# Pairing a minibinder with the strand edge of Sm protein G

An exposed β-strand poses a mixed chemical problem: its backbone offers hydrogen bonds in a fixed geometry, while the side chains around it range from oily to charged. Sm protein G from *Bigelowiella natans* presented such a site to a 77-residue minibinder. All structures and outcomes here were computed rather than measured, with effects on binding inferred from models of the complex.

Target sequence: MSIKINIPDLKLFMEEEIQIQLKNKLCLKGTLRGFDQFLNIVLEKSSYSKESNYFDILIVRGNSIISVSKL

Starting binder: SPANMSAEEFAALSSEEKARILKEVLERAPGRLPIGVVADPNPDKFNYPIEERARVMAEMAKSEPGFFTDLIKRVLQ

In the starting model, binder residues 35 to 38 paired with the target backbone from Ile57 to Arg61, while the binder's flanking loops and its third and fourth helices covered the surface nearby. Each mutant was compared with the parent sequence, meaning the best design up to that point.

## The paired strand and its flanks

Gly36Ser ranked about the same as the parent sequence and was not kept. Like glycine, serine formed backbone hydrogen bonds with target Ile57 and Ile59. Its side chain also reached target Phe55, but binder Pro34 lost contact with target Tyr54, Phe55 and Asp56, so gains and losses may have cancelled.

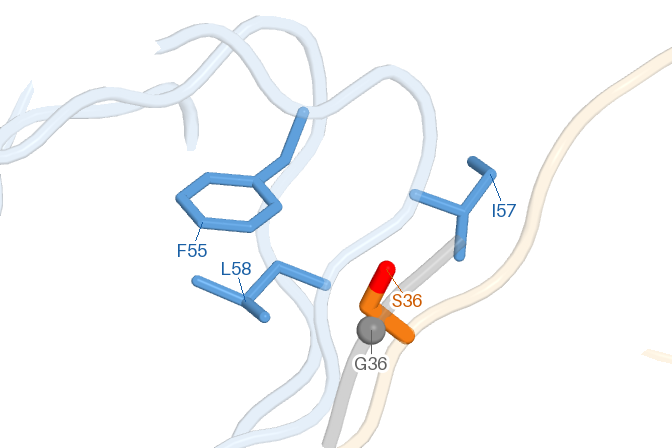
Gly36Ser beside target Phe55, Ile57 and Leu58, with the old side chain gray, the new one orange and target residues blue. Throughout, dashed lines are the polar contacts of just the one model drawn; the text follows the consensus of the predictions, so the two can differ.

Pro34Gly with Phe67Ser ranked far worse. Proline had rested against target Tyr54 and Phe55, and phenylalanine against target Arg33, Val42 and Ile57. The mutant could not be placed reliably on the target. A floppier loop, the loss of a large nonpolar side chain, or both could have been responsible.

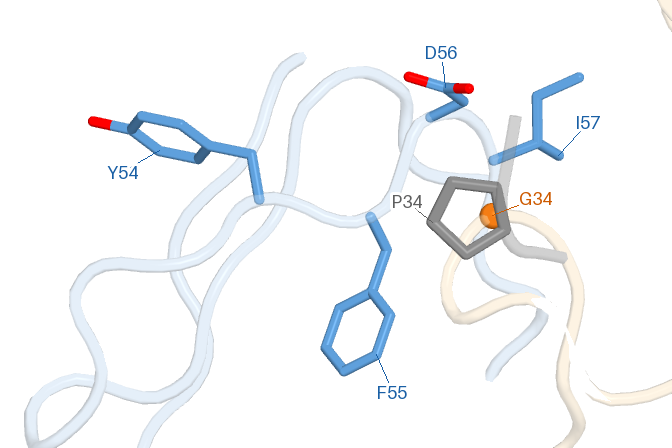
Pro34Gly with target Tyr54, Phe55, Asp56 and Ile57.

Together, Asp40Lys, Asp44Gln and Glu64Met were predicted to boost binding, and this mutant became the parent sequence. Lys40 kept the backbone hydrogen bond to target Ser64 and added packing there, despite lying near the like charge of target Lys23. Gln44 settled against target Leu26, which aspartate had only grazed. Met64 touched target Val42 as well as Gly34, a plausible fit for a flexible nonpolar chain. This mutant alone could not apportion the credit.

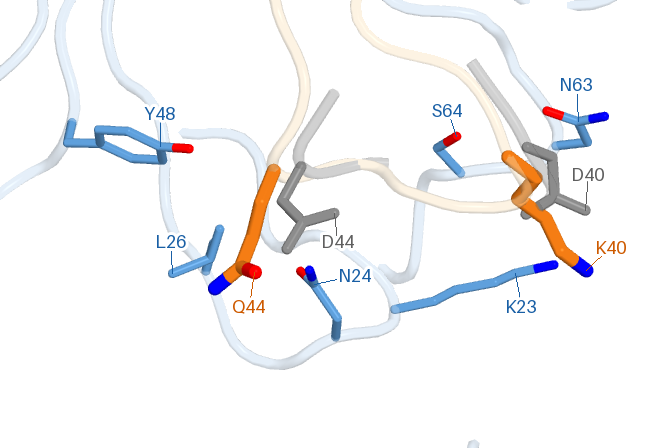
Asp40Lys and Asp44Gln among target Lys23, Asn24, Leu26, Tyr48, Asn63 and Ser64.

Gly36Met was computed to be unfavorable. Methionine preserved the strand pairing and reached target Phe55 and Leu58, but binder Ala39, Gln44 and Met60 lost their respective contacts with target Arg61, Leu26 and Phe35. Since serine had been tolerated, the longer side chain may have fitted only by shifting the binder.

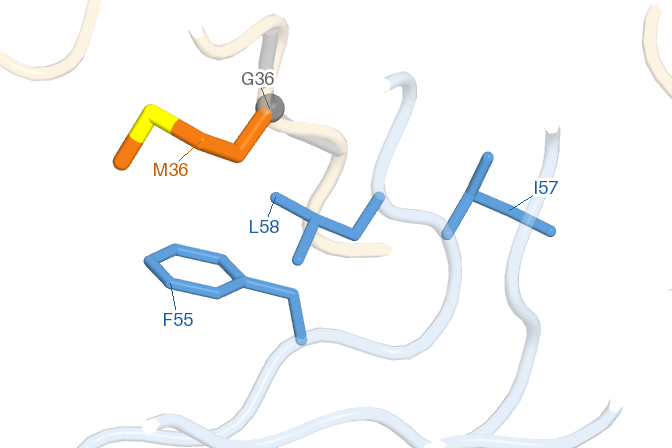
Gly36Met next to target Phe55, Ile57 and Leu58.

With Ala39Asp and Pro43His, the modelled interface deteriorated. Asp39 added a salt bridge to target Arg61, but His43 gave up proline's packing against target Asn24 and Ser64. Between them, binder Pro41 gained contacts while Lys40 lost its hold on target Asn63 and Ser64. The new charge pair apparently could not offset the other changes in the loop.

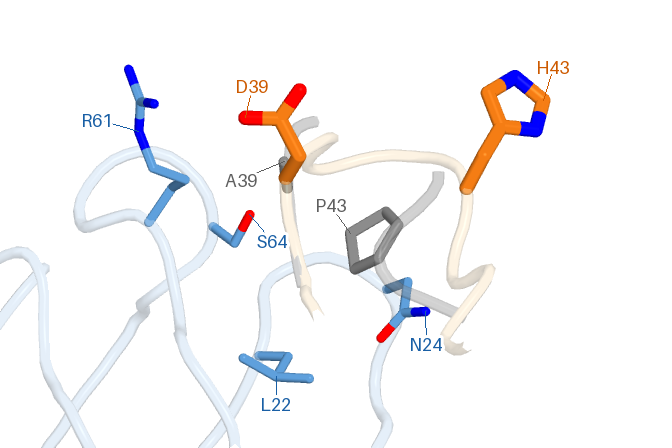
Ala39Asp and Pro43His with target Leu22, Asn24, Arg61 and Ser64.

## The nonpolar surface around target Val42 and Ile57

The single reversion Met64Glu ranked far worse. Methionine had lain against target Gly34 and Val42, and without it the model found no dependable binding position. This suggested that the patch preferred a nonpolar side chain to a carboxylate. The starting design had docked with Glu64, however, so the size of the penalty probably depended on the rest of the sequence.

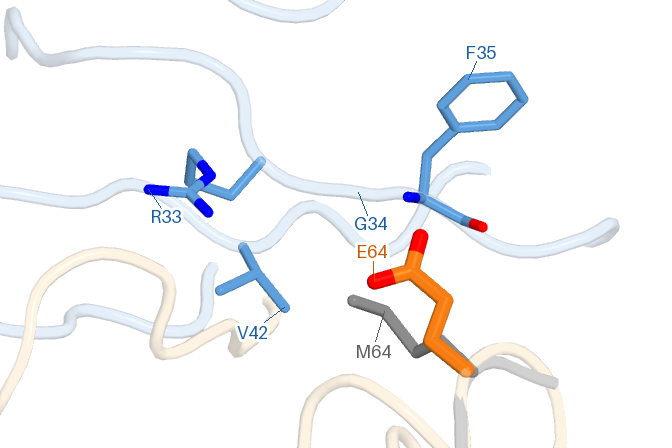
Met64Glu, with the mutant laid onto the earlier design's pose, near target Arg33, Gly34, Phe35 and Val42.

Ile35Trp was predicted to diminish binding sharply. Either side chain touched target Ile57, but with tryptophan, binder Pro34 lost its backbone hydrogen bond to that residue. Contacts with target Leu26 and Phe35 also disappeared. The bulky indole may have pried open the start of the paired strand.

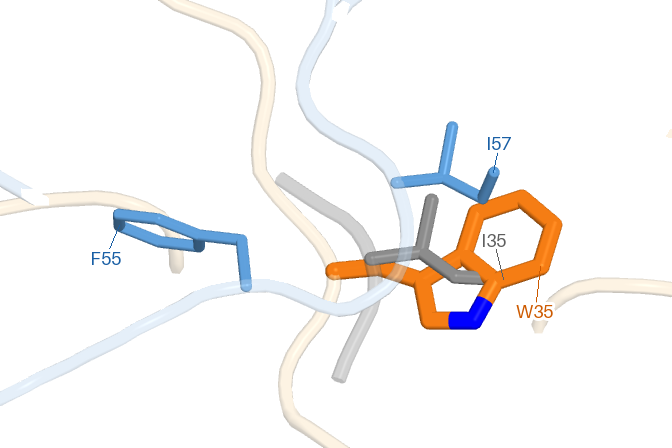
Ile35Trp beside target Phe55 and Ile57.

## The loops on either side of the strand

The modelled interaction got weaker with Ile21Leu, Lys40Asp and Gly66Glu. Binder positions 21 and 66 made no lasting target contact before or after. Asp40 retained the backbone hydrogen bond to target Ser64 but lacked lysine's packing on Asn63 and Ser64, and the binder's fourth helix lost contacts with target Arg33 and Ile57. No single mutation could be blamed.

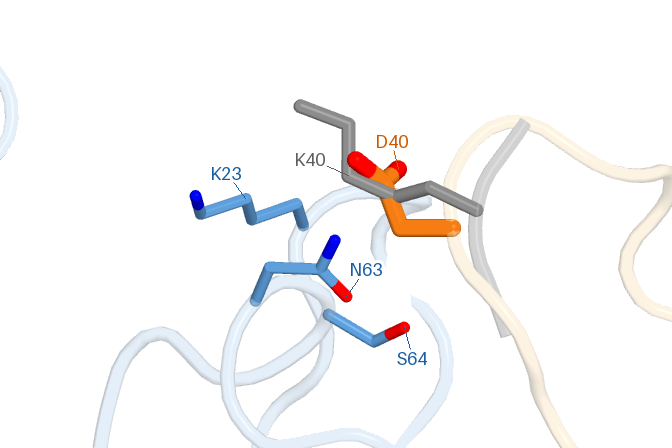
Lys40Asp with target Lys23, Asn63 and Ser64.

Pro34Arg ranked better and was carried forward. Arginine kept proline's packing on target Phe55 and its backbone pairing with Asp56 and Ile57. It added a hydrogen bond to the backbone of target Tyr54 and another from its own backbone to Asp56. Unlike proline, arginine can donate hydrogen bonds, which may have outweighed the loss of binder Arg74's salt bridge to target Asp56 and Gln44's contact with target Leu26.

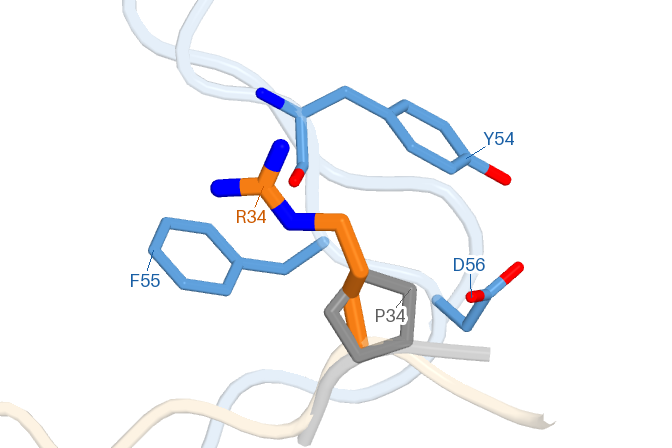
Pro34Arg alongside target Tyr54, Phe55 and Asp56.

Combining Phe46Ile with Met57Trp made the modelled interface deteriorate severely. Phenylalanine had nestled against target Tyr48 and Phe55, whereas the shorter isoleucine made no persistent contact. Trp57 touched target Ile59, as methionine had. Lost aromatic packing was the more visible explanation, although strain from the tryptophan could not be excluded.

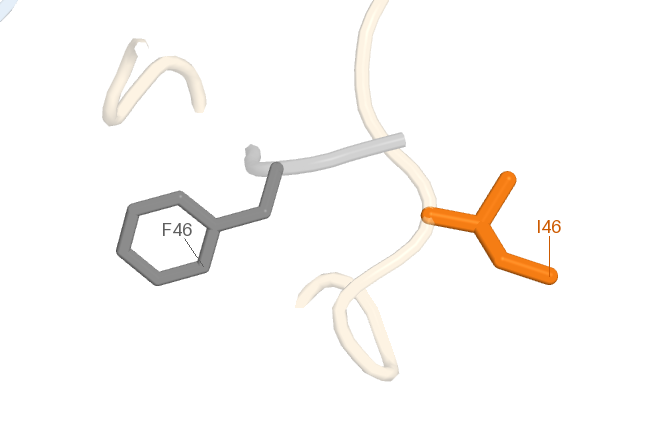
Phe46Ile, with the old binder laid onto the new pose.

Pro30Glu and Pro43Asp improved the modelled interface, and both entered the parent sequence. Neither proline had a stable target contact in the parent, nor did Glu30 gain one. Asp43 and nearby binder Pro41, however, each formed a backbone hydrogen bond to target Asn24, perhaps because the loop was freer to adjust. Elsewhere, binder Ser63 gained a hydrogen bond to target Asp36, while binder Met60 slipped off target Ile41 and Val42.

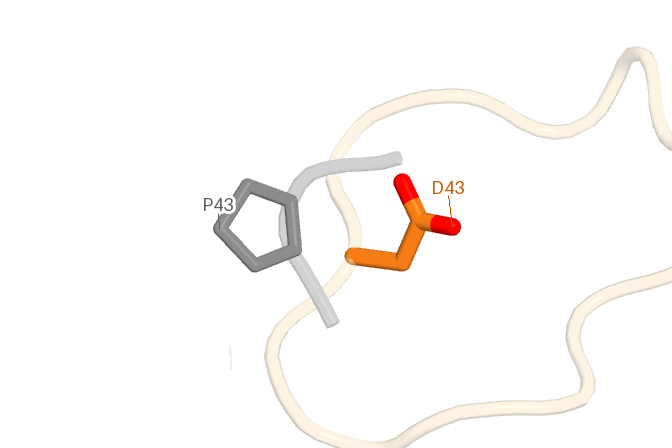
Close-up of the binder's Pro43Asp mutation.

Arg34Lys, Gln44Phe and Val56Arg left the ranking essentially unchanged and were not adopted. Lysine reproduced arginine's contacts and reached the backbone of target Tyr54, a bond absent from the current parent. Phe44 added packing on target Leu26, but Arg56 lost valine's contact with target Arg61, possibly through charge repulsion. Opposing effects may have balanced.

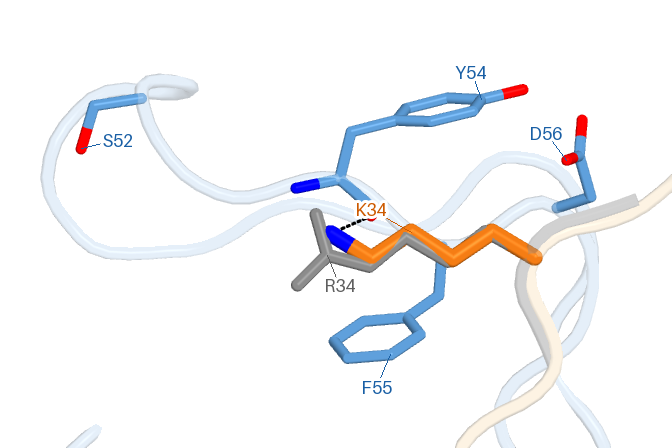
Arg34Lys near target Ser52, Tyr54, Phe55 and Asp56.

## The helices and the adjoining strand

The mutant carrying Arg28Lys and Asp70Arg ranked about level with the parent sequence, which was retained. Neither helical position engaged the target in either form. Binder Phe67 and Leu71 lost contacts with target Arg33 and Ile57, respectively, at no evident cost.

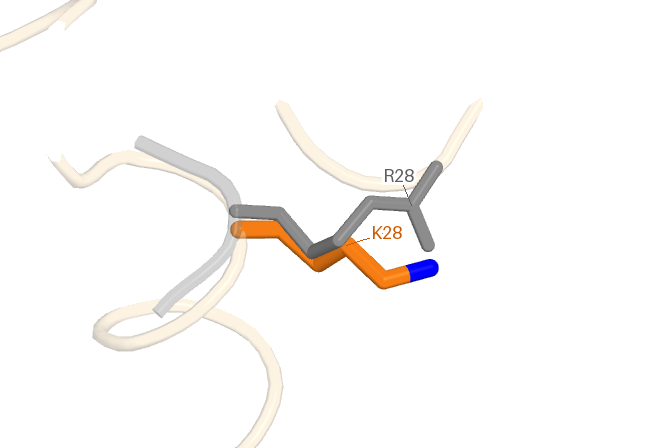
Close-up of the binder's Arg28Lys mutation.

Val38Ile, Met60Tyr and Met64Tyr were computed to be strongly unfavorable. Each new side chain gained something: Ile38 reached target Leu28, Tyr60 reached target Arg61, and Tyr64 hydrogen-bonded to the backbone of target Phe35. Yet position 64 lost target Asp36, binder Pro41 released target Lys23 and Asn24, and binder Val56 left target Arg61. The combined bulk may have kept the binder from seating fully.

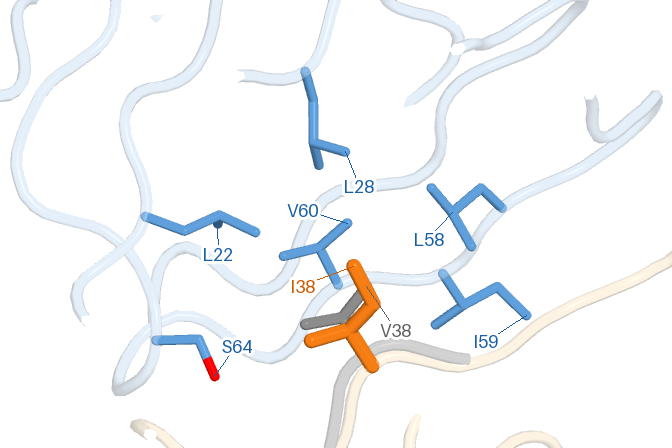
Val38Ile among target Leu22, Leu28, Leu58, Ile59, Val60 and Ser64.

Thr69Val with Asp70Arg made no appreciable difference to predicted binding, so the parent sequence stood. Both positions lay in the binder's fourth helix without lasting target contacts, which probably explained why even a charge reversal was tolerated.

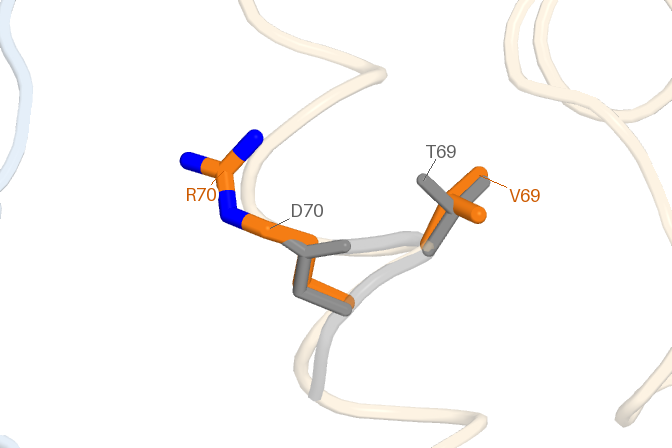
Close-up of Thr69Val and Asp70Arg in the binder.

With Ile35Gly, Asp43Glu and Met57Val, the modelled interaction got much weaker. In the parent, Ile35 had covered target Ile57, Met57 had touched target Ile59, and the Asp43 backbone had bonded to target Asn24. The mutant gave no trustworthy docked structure. Glycine removes a side chain and favors strands poorly, making it a reasonable suspect, but its effect was not isolated.

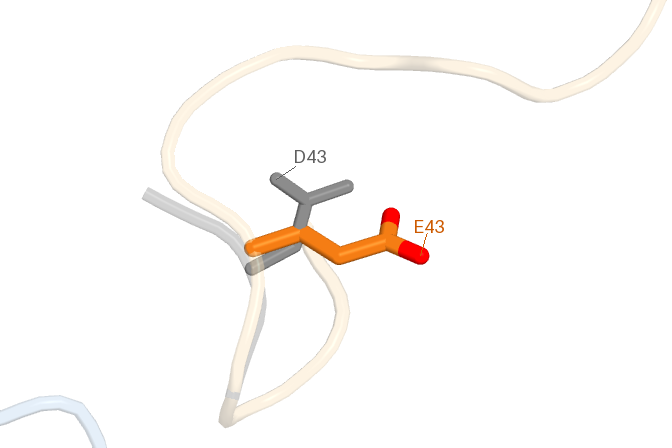
Close-up of the binder's Asp43Glu mutation.

## The interface as a whole

The best design carried Pro30Glu, Pro34Arg, Asp40Lys, Pro43Asp, Asp44Gln and Glu64Met. It ranked far better than the start, and its interface was predicted with confidence.

Final binder: SPANMSAEEFAALSSEEKARILKEVLERAEGRLRIGVVAKPNDQKFNYPIEERARVMAEMAKSMPGFFTDLIKRVLQ

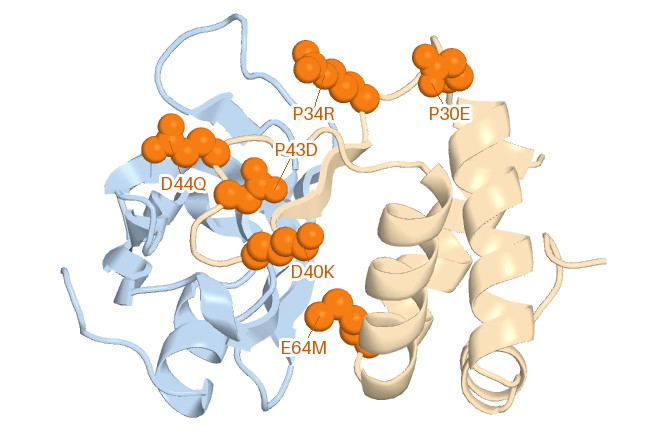
The final complex, with the target pale blue, the binder pale orange and side chains that differ from the start as orange spheres.

The predictions favored a binder whose residues 34 to 38 paired with the target backbone from Asp56 to Arg61. Along this stretch they favored arginine, or probably lysine, at 34, isoleucine over tryptophan at 35, and a small residue at 36, with Val38 resting on target Leu58 and Val60. In the following loop, the preferred design offered backbone hydrogen bonds to target Asn24 and an aromatic ring at 46 to target Tyr48 and Phe55. Methionine at 64 was the best-supported nonpolar choice, joining binder Met57, Met60 and Phe67 over the surface around target Val42, Ile57 and Ile59.

The models argued against bulky residues at binder positions 35 and 36 and against glutamate at 64. Less directly, because the mutations came in groups, they disfavored shrinking binder Ile35, Phe46 or Phe67, or enlarging positions 38, 60 and 64 together. An added contact or salt bridge was no assurance of better predicted binding when existing backbone hydrogen bonds and packing were lost along the way.